# Shaping an antibody against a PqqD family protein

Our target is a PqqD family protein from Lactobacillales, possibly a single domain of it: MFELLLDTEFLTFSDQAVLVKEGYIFEINETGEEIIRMIIKGNDIDDIKLYLFEKFNVVDKHELDNDVDNFVEFLLKNELARRVL

Our starting binder is an antibody Fv: VH: DVQLQESGPSLVKPSQTLSLTCSVTGDTRNSPQWSWIRKFPGNRLEYMGYVFKGFFTFYNPSLKSRISITRDTSKNQYYLDLNSVTTEDTATYYCANDRDRYWGQGTLVTVSA VL: DIVLTQSPATLSVTPGNSVSLSCRASQSVSNYLHWYQQKSHESPRLLIKYASTRMSGIPSRFRGRGRGTRFRLSINSVETEDFGMYFCQQDKSALPTFGGGTKLEIK

Backbone model:
């Protein structure tokens, strides 16, 4: 389980979502936005992987799972998110 | 292994847009991060920005108003656009992958009237 | 931005002798400090990741140490193939930054 840190801001504009941490801005693409919204709702990583696999008609499940793992690792490393429970 | 090759013009006029392509060969399935880095005359290296697969893009704040980094997965290519260049943008431009383990050979871009 | 200061700017050494290169960060980068070598007309080559982990194929004479704000790259018994530029790089912050480099040259 993961959650965004309190000082991580998730902001949306007409055609761009961003995460903001300590003045750094990360421009979030459509798939990344889906992951962030699912983290905010309290979904675990397996729920996220299954959702994305079905939504985007993914051909290579292993590559998708690895990409999600790498994205979450990036969020943790940059202190955009933390592990809980 | 992964191999990267930069391509694009070697000479750009001030105020124009510098556009470069990074062409990638090899297995990229475990390569989430794709970066552009430049080296100025005098050996100063500057990290320009990166894309993290189809999830997000990060830009160096000093370049944010001028830079765009994009991806074409069907061609296995990554692009750098740098708008409104000046002579201070003269540098060797590198693309890099796998947390900067694999670098292209670099391409020198000169900005001159 | 996190500033990395490398010293010395140039280091002259006779092959067979050992050297130590310094990298100092303006704030803690934990162990998120990496070392690159760049020889003339080549692209940078990652030598050491996470302060002390040698990349595959890097000779054991290269050793990295440090944590926080002070880091060193040691080269025991320098060989002629070792001459060139050495850069430290941090990626603790979202914006990675590089040091100014140390030129290792033959004395």
């Amino acid at each position: 389980m993961f959650e965004l840190l309190l000082d991580t801001e998730f902001l949306t504009f007409s055609d761009q979502a961003v995460l903001v941490k300590e003045g750094y801005i990360f421009e979030i693409n459509e798939t990344g936005e889906e992951i962030i919204r699912m983290i905010i709702k309290g979904n675990d990583i397996d729920d996220i992987k299954l959702y994305l696999f079905e939504k985007f008609n993914v051909v290579d499940k292993h590559e998708l799972d690895n990409d999600v793992d790498n994205f979450v690792e990036f969020l943790l490393k940059n202190e955009l998110a933390r592990r809980v429970l | 292994d992964v191999q990267l090759q930069e391509s694009g013009p070697s000479l750009v006029k001030p105020s124009q847009t510098l556009s470069l392509t990074c062409s990638v060969t090899g297995d990229t399935r475990n390569s989430p991060q794709w970066s552009w880095i430049r080296k100025f005359p005098g050996n100063r290296l500057e990290y320009m920005g990166y894309v993290f697969k189809g999830f997000f893009t990060f830009y160096n704040p000093s370049l944010k108003s001028r830079i765009s980094i994009t991806r074409d997965t069907s061609k296995n290519q990554y692009y750098l656009d740098l708008n409104s260049v000046t002579t201070e943008d003269t540098a060797t431009y590198y693309c890099a992958n796998d947390r900067d383990r694999y670098w292209g050979q670099g391409t020198l871009v000169t900005v001159s009237a | 931005d996190i500033v990395l200061t490398q010293s010395p700017a140039t280091l002259s050494v006779t092959p067979g002798n050992s050297v130590s290169l310094s990298c100092r960060a303006s704030q803690s980068v934990s162990n998120y400090l990496h070392w690159y070598q760049q020889k003339s007309h080549e692209s940078p080559r990652l030598l050491i990741k996470y302060a002390s982990t040698r990349m595959s194929g890097i000779p054991s004479r290269f050793r990295g140490r440090g944590r926080g704000t002070r880091f060193r790259l040691s080269i025991n018994s320098v060989e002629t193939e070792d001459f060139g530029m050495y850069f430290c790089q941090q990626d603790k912050s979202a914006l990675p930054t590089f040091g100014g480099g140390t030129k290792l040259e033959i004395k």

The site has a helical face, including E63, D67, N70, F71, F74 and K77, beside a strand running from Y24 to I28. CDR-H2 reaches across both, with H:F55 and H:T57 making backbone hydrogen bonds to N29 and E27, and H:F56 lying against F26, I28, F71 and F74.

H: and L: mark the binder's heavy and light chains, each numbered sequentially; unprefixed residues belong to the target. Every structure and binding outcome here is computed, not measured.

## 1. H:K53Y

Consider H:K53Y, in CDR-H2, which is predicted to worsen binding greatly. The lysine forms salt bridges with E63 and D67, which neutral tyrosine cannot do. The variant has no reliable pose to inspect, but lost charge pairing is a plausible cause.

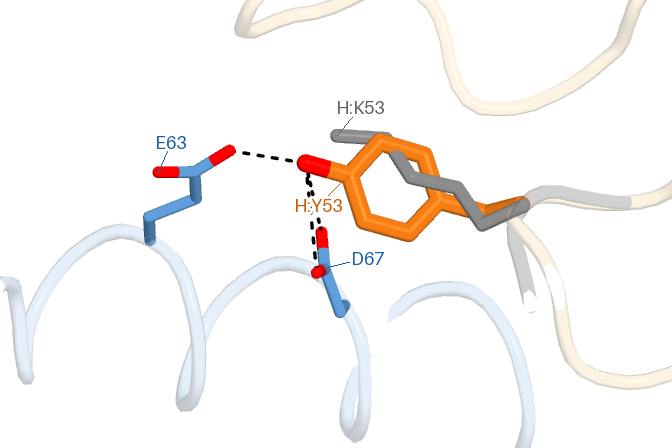
H:K53Y near E63 and D67, with the old side chain gray, the new one orange and target residues blue. Throughout, dashed lines are the polar contacts of just the one model drawn; the discussion ignores those that don't recur across predictions.

## 2. H:F52G and L:L95V

The variant with H:F52G and L:L95V, modelled in complex with the target, is seemingly a far weaker binder. Originally H:F52 rests against N70, F71 and F74, and L:L95, in CDR-L3, against Y24. Both edits remove hydrophobic surface, but no dependable pose emerges, and we cannot divide the blame.

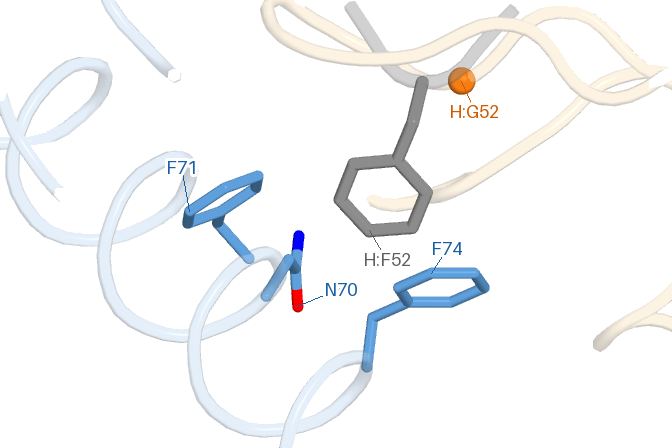
H:F52G beside N70, F71 and F74.

## 3. H:P32E, H:F52V and H:Y59S

Carrying H:P32E, H:F52V and H:Y59S, the binder is probably much weaker than the running best, still our starting design. The CDR-H1 glutamate keeps proline's contact with N70 but brings negative charge near E73. Valine reaches only F74, and serine gives up tyrosine's faint contact with E27. Repulsion and lost packing could both contribute.

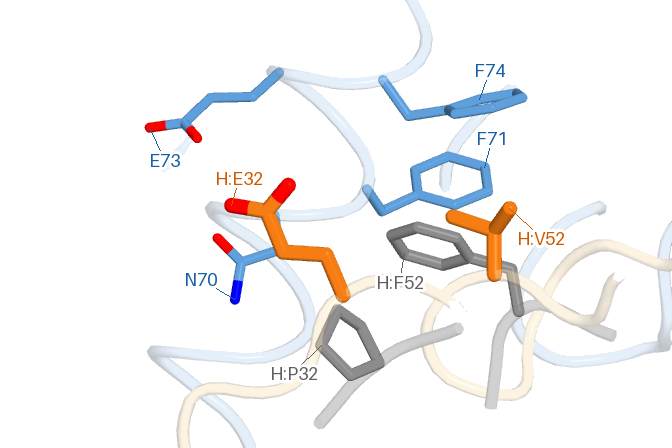
H:F52V and H:P32E with N70, F71, E73 and F74.

## 4. H:R29Y

The H:R29Y variant's predicted grip on the target is looser than before. This CDR-H1 arginine only brushes E63, N66 and D67; tyrosine brushes just N66. Positive charge near an acidic patch may help even without close contact.

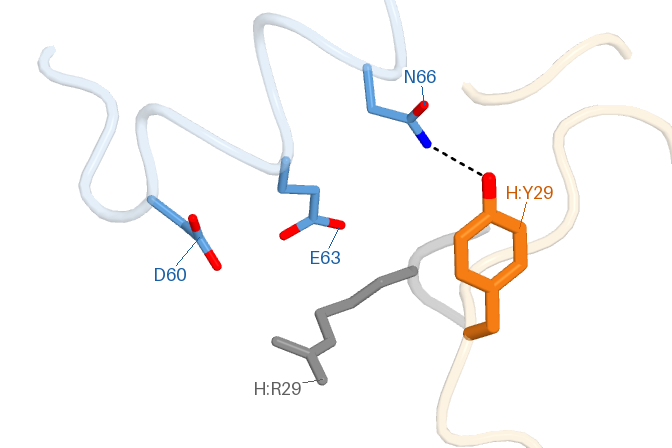
H:R29Y near D60, E63 and N66.

## 5. H:K53I

Consider H:K53I, which is expected to weaken binding sharply. Isoleucine nestles against D67, N70 and F71, but the salt bridges to E63 and D67 disappear. Together with the tyrosine result, this suggests that hydrophobic bulk cannot replace the charge.

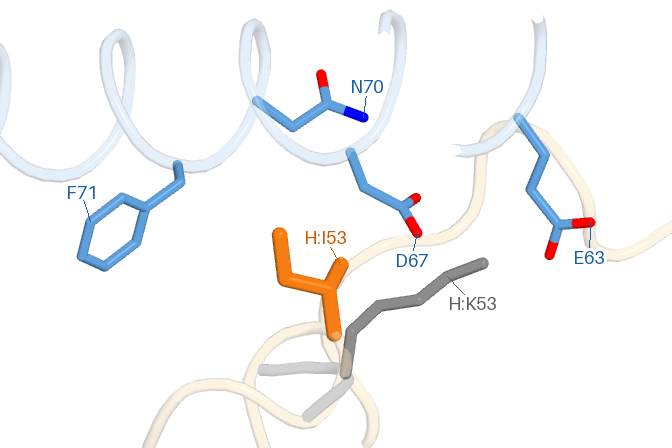
H:K53I among E63, D67, N70 and F71.

## 6. L:S93L

The L:S93L variant, modelled with the target, seems a weaker binder. In CDR-L3, serine skims Y24 and N78, while leucine skims E22 and N78. Elsewhere, L:A94 gains a backbone hydrogen bond to N78, but H:R99 comes close to the similarly charged K77. That repulsion, with little new packing to offset it, may explain the loss.

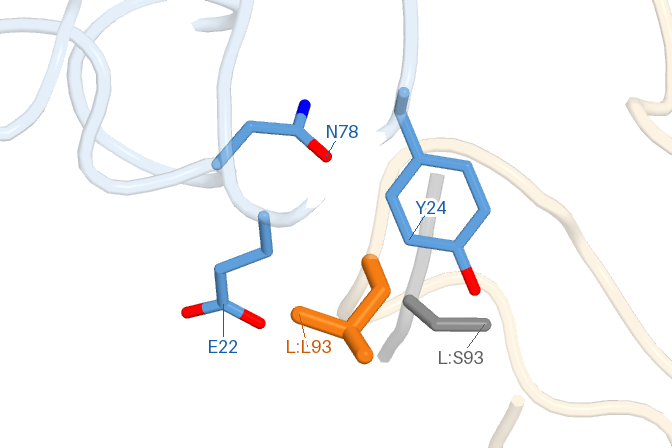
L:S93L near E22, Y24 and N78.

## 7. H:G54D

Carrying H:G54D, the binder is predicted to be stronger than the running best. In CDR-H2, glycine lightly touches N29 and T31, and aspartate adds only a graze of G32, so the contacts do not explain the gain. This becomes our running best.

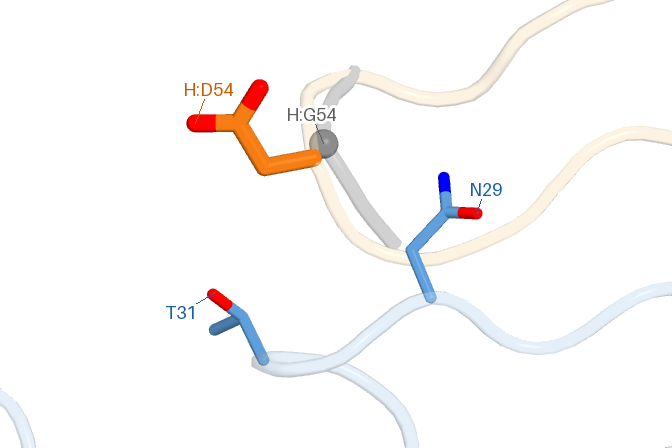
H:G54D beside N29 and T31.

## 8. H:R29Y and H:D54R

With H:R29Y and H:D54R, the computed grip is looser than before. The new arginine makes a backbone hydrogen bond to N29, leans on T31 and forms a salt bridge with D67. However, H:R29's contact with E63 goes, as does H:N30's hydrogen bond to N66. Since H:R29Y already hurt on its own, we cannot say that H:D54R is harmful.

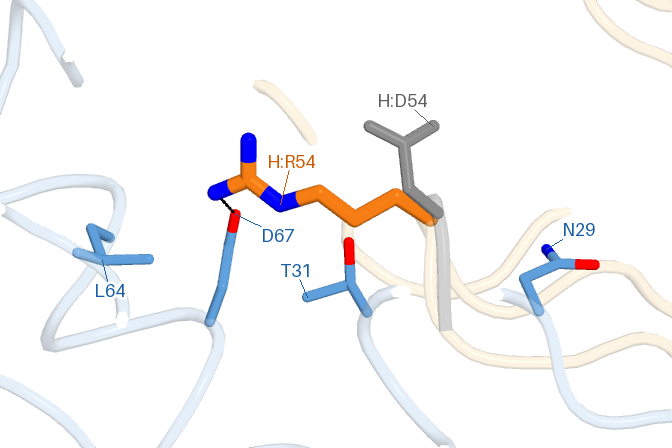
H:D54R with N29, T31, L64 and D67.

## 9. H:Y59N

Consider H:Y59N, in CDR-H2, which is predicted to leave binding about the same. Tyrosine now rests on E27, whereas asparagine hardly reaches it. The H:N30 bond to N66 and H:F55's contact with G32 also drop out. The ring appears dispensable, but we keep the running best.

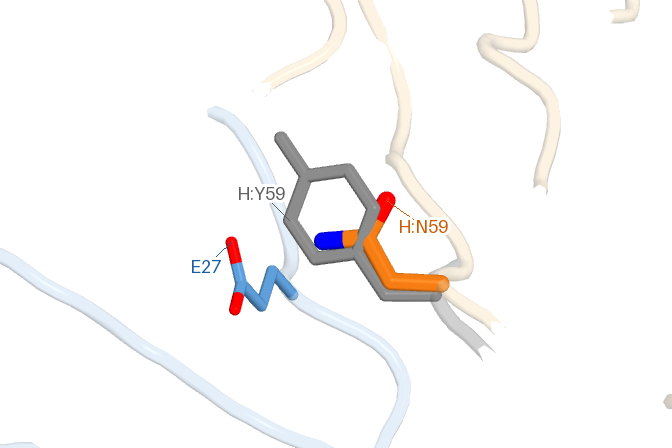
H:Y59N next to E27.

## 10. H:Y50F

In the modelled complex, the H:Y50F variant appears to be a much weaker binder. Both rings sit against F74, so the contacts offer no explanation. The missing hydroxyl might help organize CDR-H2, though that is conjecture.

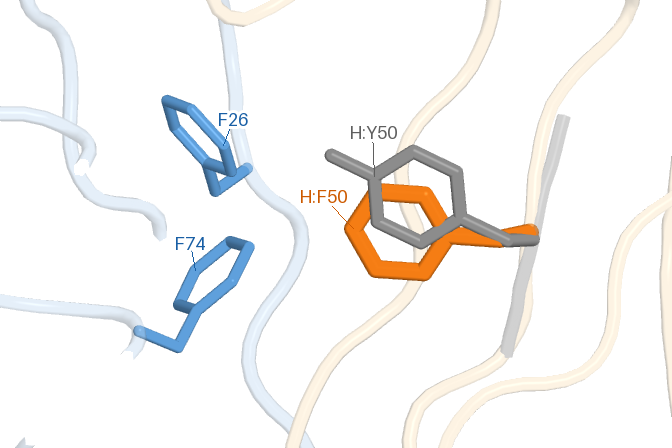
H:Y50F beside F26 and F74.

## 11. H:F58V

Carrying H:F58V, the binder is probably far weaker than the running best. This CDR-H2 phenylalanine spans Y24 and F26 on the target's strand, while valine retains only F26. Covering both aromatic residues likely takes a large side chain.

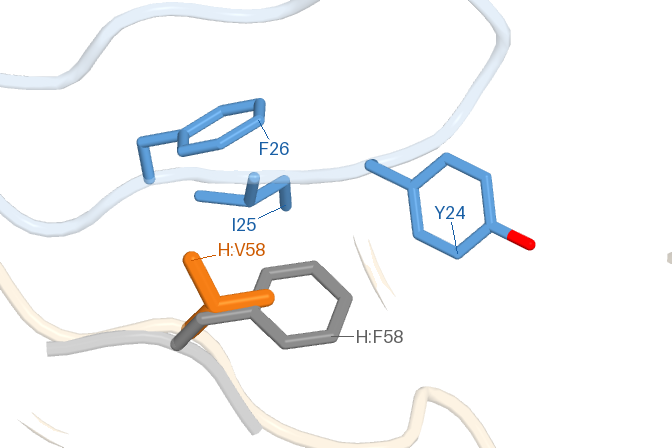
H:F58V against Y24, I25 and F26.

## 12. H:Y59H and L:A94P

With H:Y59H and L:A94P, the predicted grip is tighter than before. Histidine replaces packing against E27 with a hydrogen bond. Proline keeps alanine's contacts with Y24 and F26, trades a backbone hydrogen bond to N78 for packing, and may stiffen CDR-L3. Meanwhile, H:R99 gains a salt bridge with E73, and H:F55 loses G32. Neither edit is tested alone, and both enter the running best.

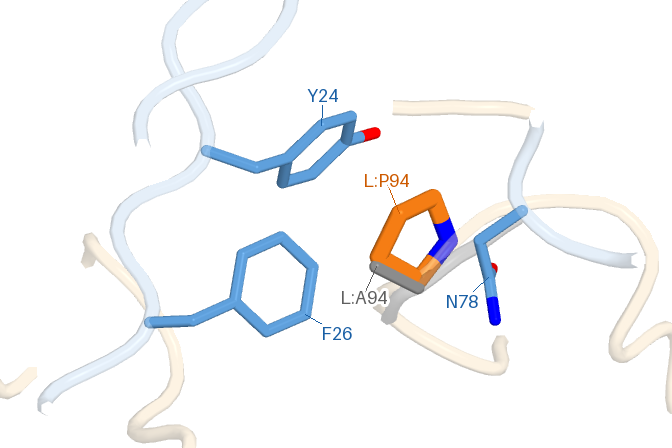
L:A94P with Y24, F26 and N78.

## 13. L:Y32E

Consider L:Y32E, in CDR-L1, which is expected to worsen binding. Tyrosine lies against K77; glutamate forms a salt bridge with it instead, as does L:D91. H:F52 regains contact with F74, while H:R29 loses E63. Exposed charge pairs compete with water, and may be worth less here than a ring against the lysine.

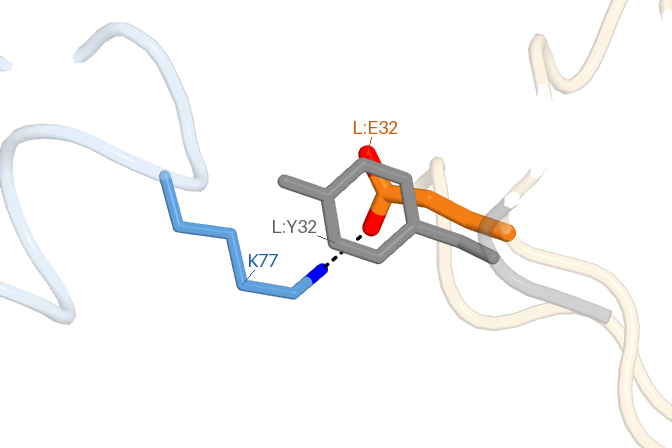
L:Y32E beside K77.

## 14. H:F55W

The H:F55W variant, modelled on the target, seems about equal as a binder. Tryptophan preserves the backbone bond to N29 and the contacts with T31, I35, D67 and F71, and adds V68. Neighbouring residues gain contacts too, but H:R99 loses its salt bridge with E73. The pocket apparently accepts a larger ring without rewarding it, so phenylalanine stays.

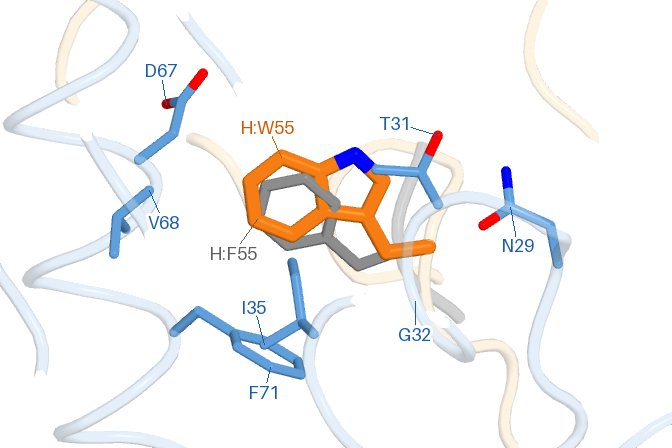
H:F55W among N29, T31, G32, I35, D67, V68 and F71.

## 15. H:P32V

Carrying H:P32V, the binder is predicted to be stronger than the running best. Valine sits against N70, as proline does. H:F52 recovers F74 and H:F55 recovers G32, although H:N30's bond to N66 and H:R99's bridge to E73 are lost. Perhaps releasing proline's constraint on CDR-H1 lets the neighbouring loop settle. We carry this edit forward.

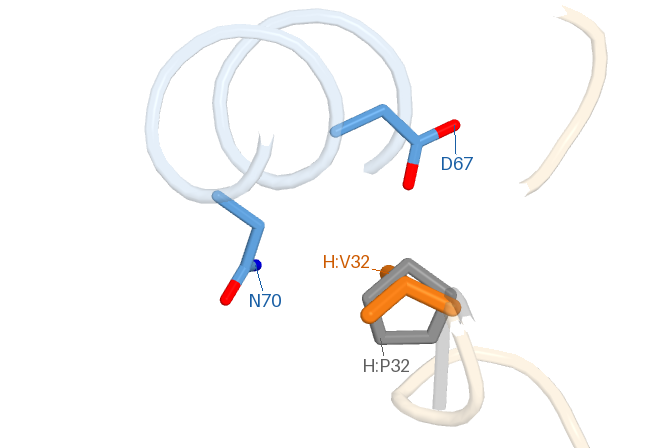
H:P32V near D67 and N70.

## 16. H:N30K, H:D98T and H:R101D

With H:N30K, H:D98T and H:R101D, the computed grip is tighter than before. The CDR-H1 lysine, like the asparagine it replaces, only grazes N66, and neither CDR-H3 position holds a lasting target contact before or after. H:R29 gains a salt bridge with D60, suggesting an indirect benefit that we cannot assign to any one edit. All three are kept.

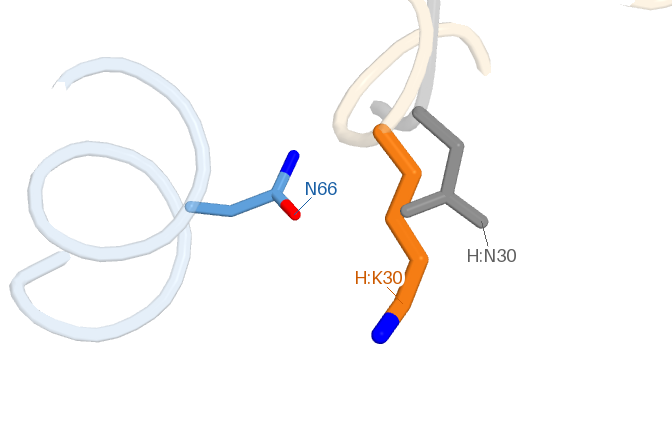
H:N30K near N66.

## What the predictions favor

The best design overall combines H:N30K, H:P32V, H:G54D, H:Y59H, H:D98T, H:R101D and L:A94P, and is predicted to bind far better than the start.

Its sequence is: VH: DVQLQESGPSLVKPSQTLSLTCSVTGDTRKSVQWSWIRKFPGNRLEYMGYVFKDFFTFHNPSLKSRISITRDTSKNQYYLDLNSVTTEDTATYYCANTRDDYWGQGTLVTVSA VL: DIVLTQSPATLSVTPGNSVSLSCRASQSVSNYLHWYQQKSHESPRLLIKYASTRMSGIPSRFRGRGRGTRFRLSINSVETEDFGMYFCQQDKSPLPTFGGGTKLEIK

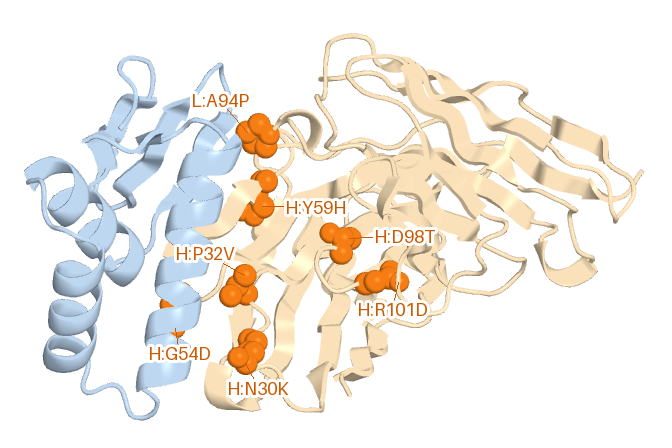
The whole final complex, with the target pale blue, the binder pale orange and side chains that differ from the start as orange spheres.

The predictions favor an aromatic CDR-H2, with H:Y50, H:F52, H:F55, H:F56 and H:F58 covering the surface around Y24, F26, F71 and F74, and backbone bonds holding N29 and E27. They favor positive charge at H:K53 and H:R29, facing D60, E63 and D67, and the ring of L:Y32 against K77.

Around that core, they favor valine at H:32, aspartate at H:54, and histidine at H:59 together with proline at L:94. They argue against neutralizing H:K53 or H:R29, removing H:Y50's hydroxyl, shrinking H:F58, or introducing leucine at L:93 or glutamate at L:32. Shrinking H:F52 and placing an acid near E73 also look risky, though both were tried only alongside other edits.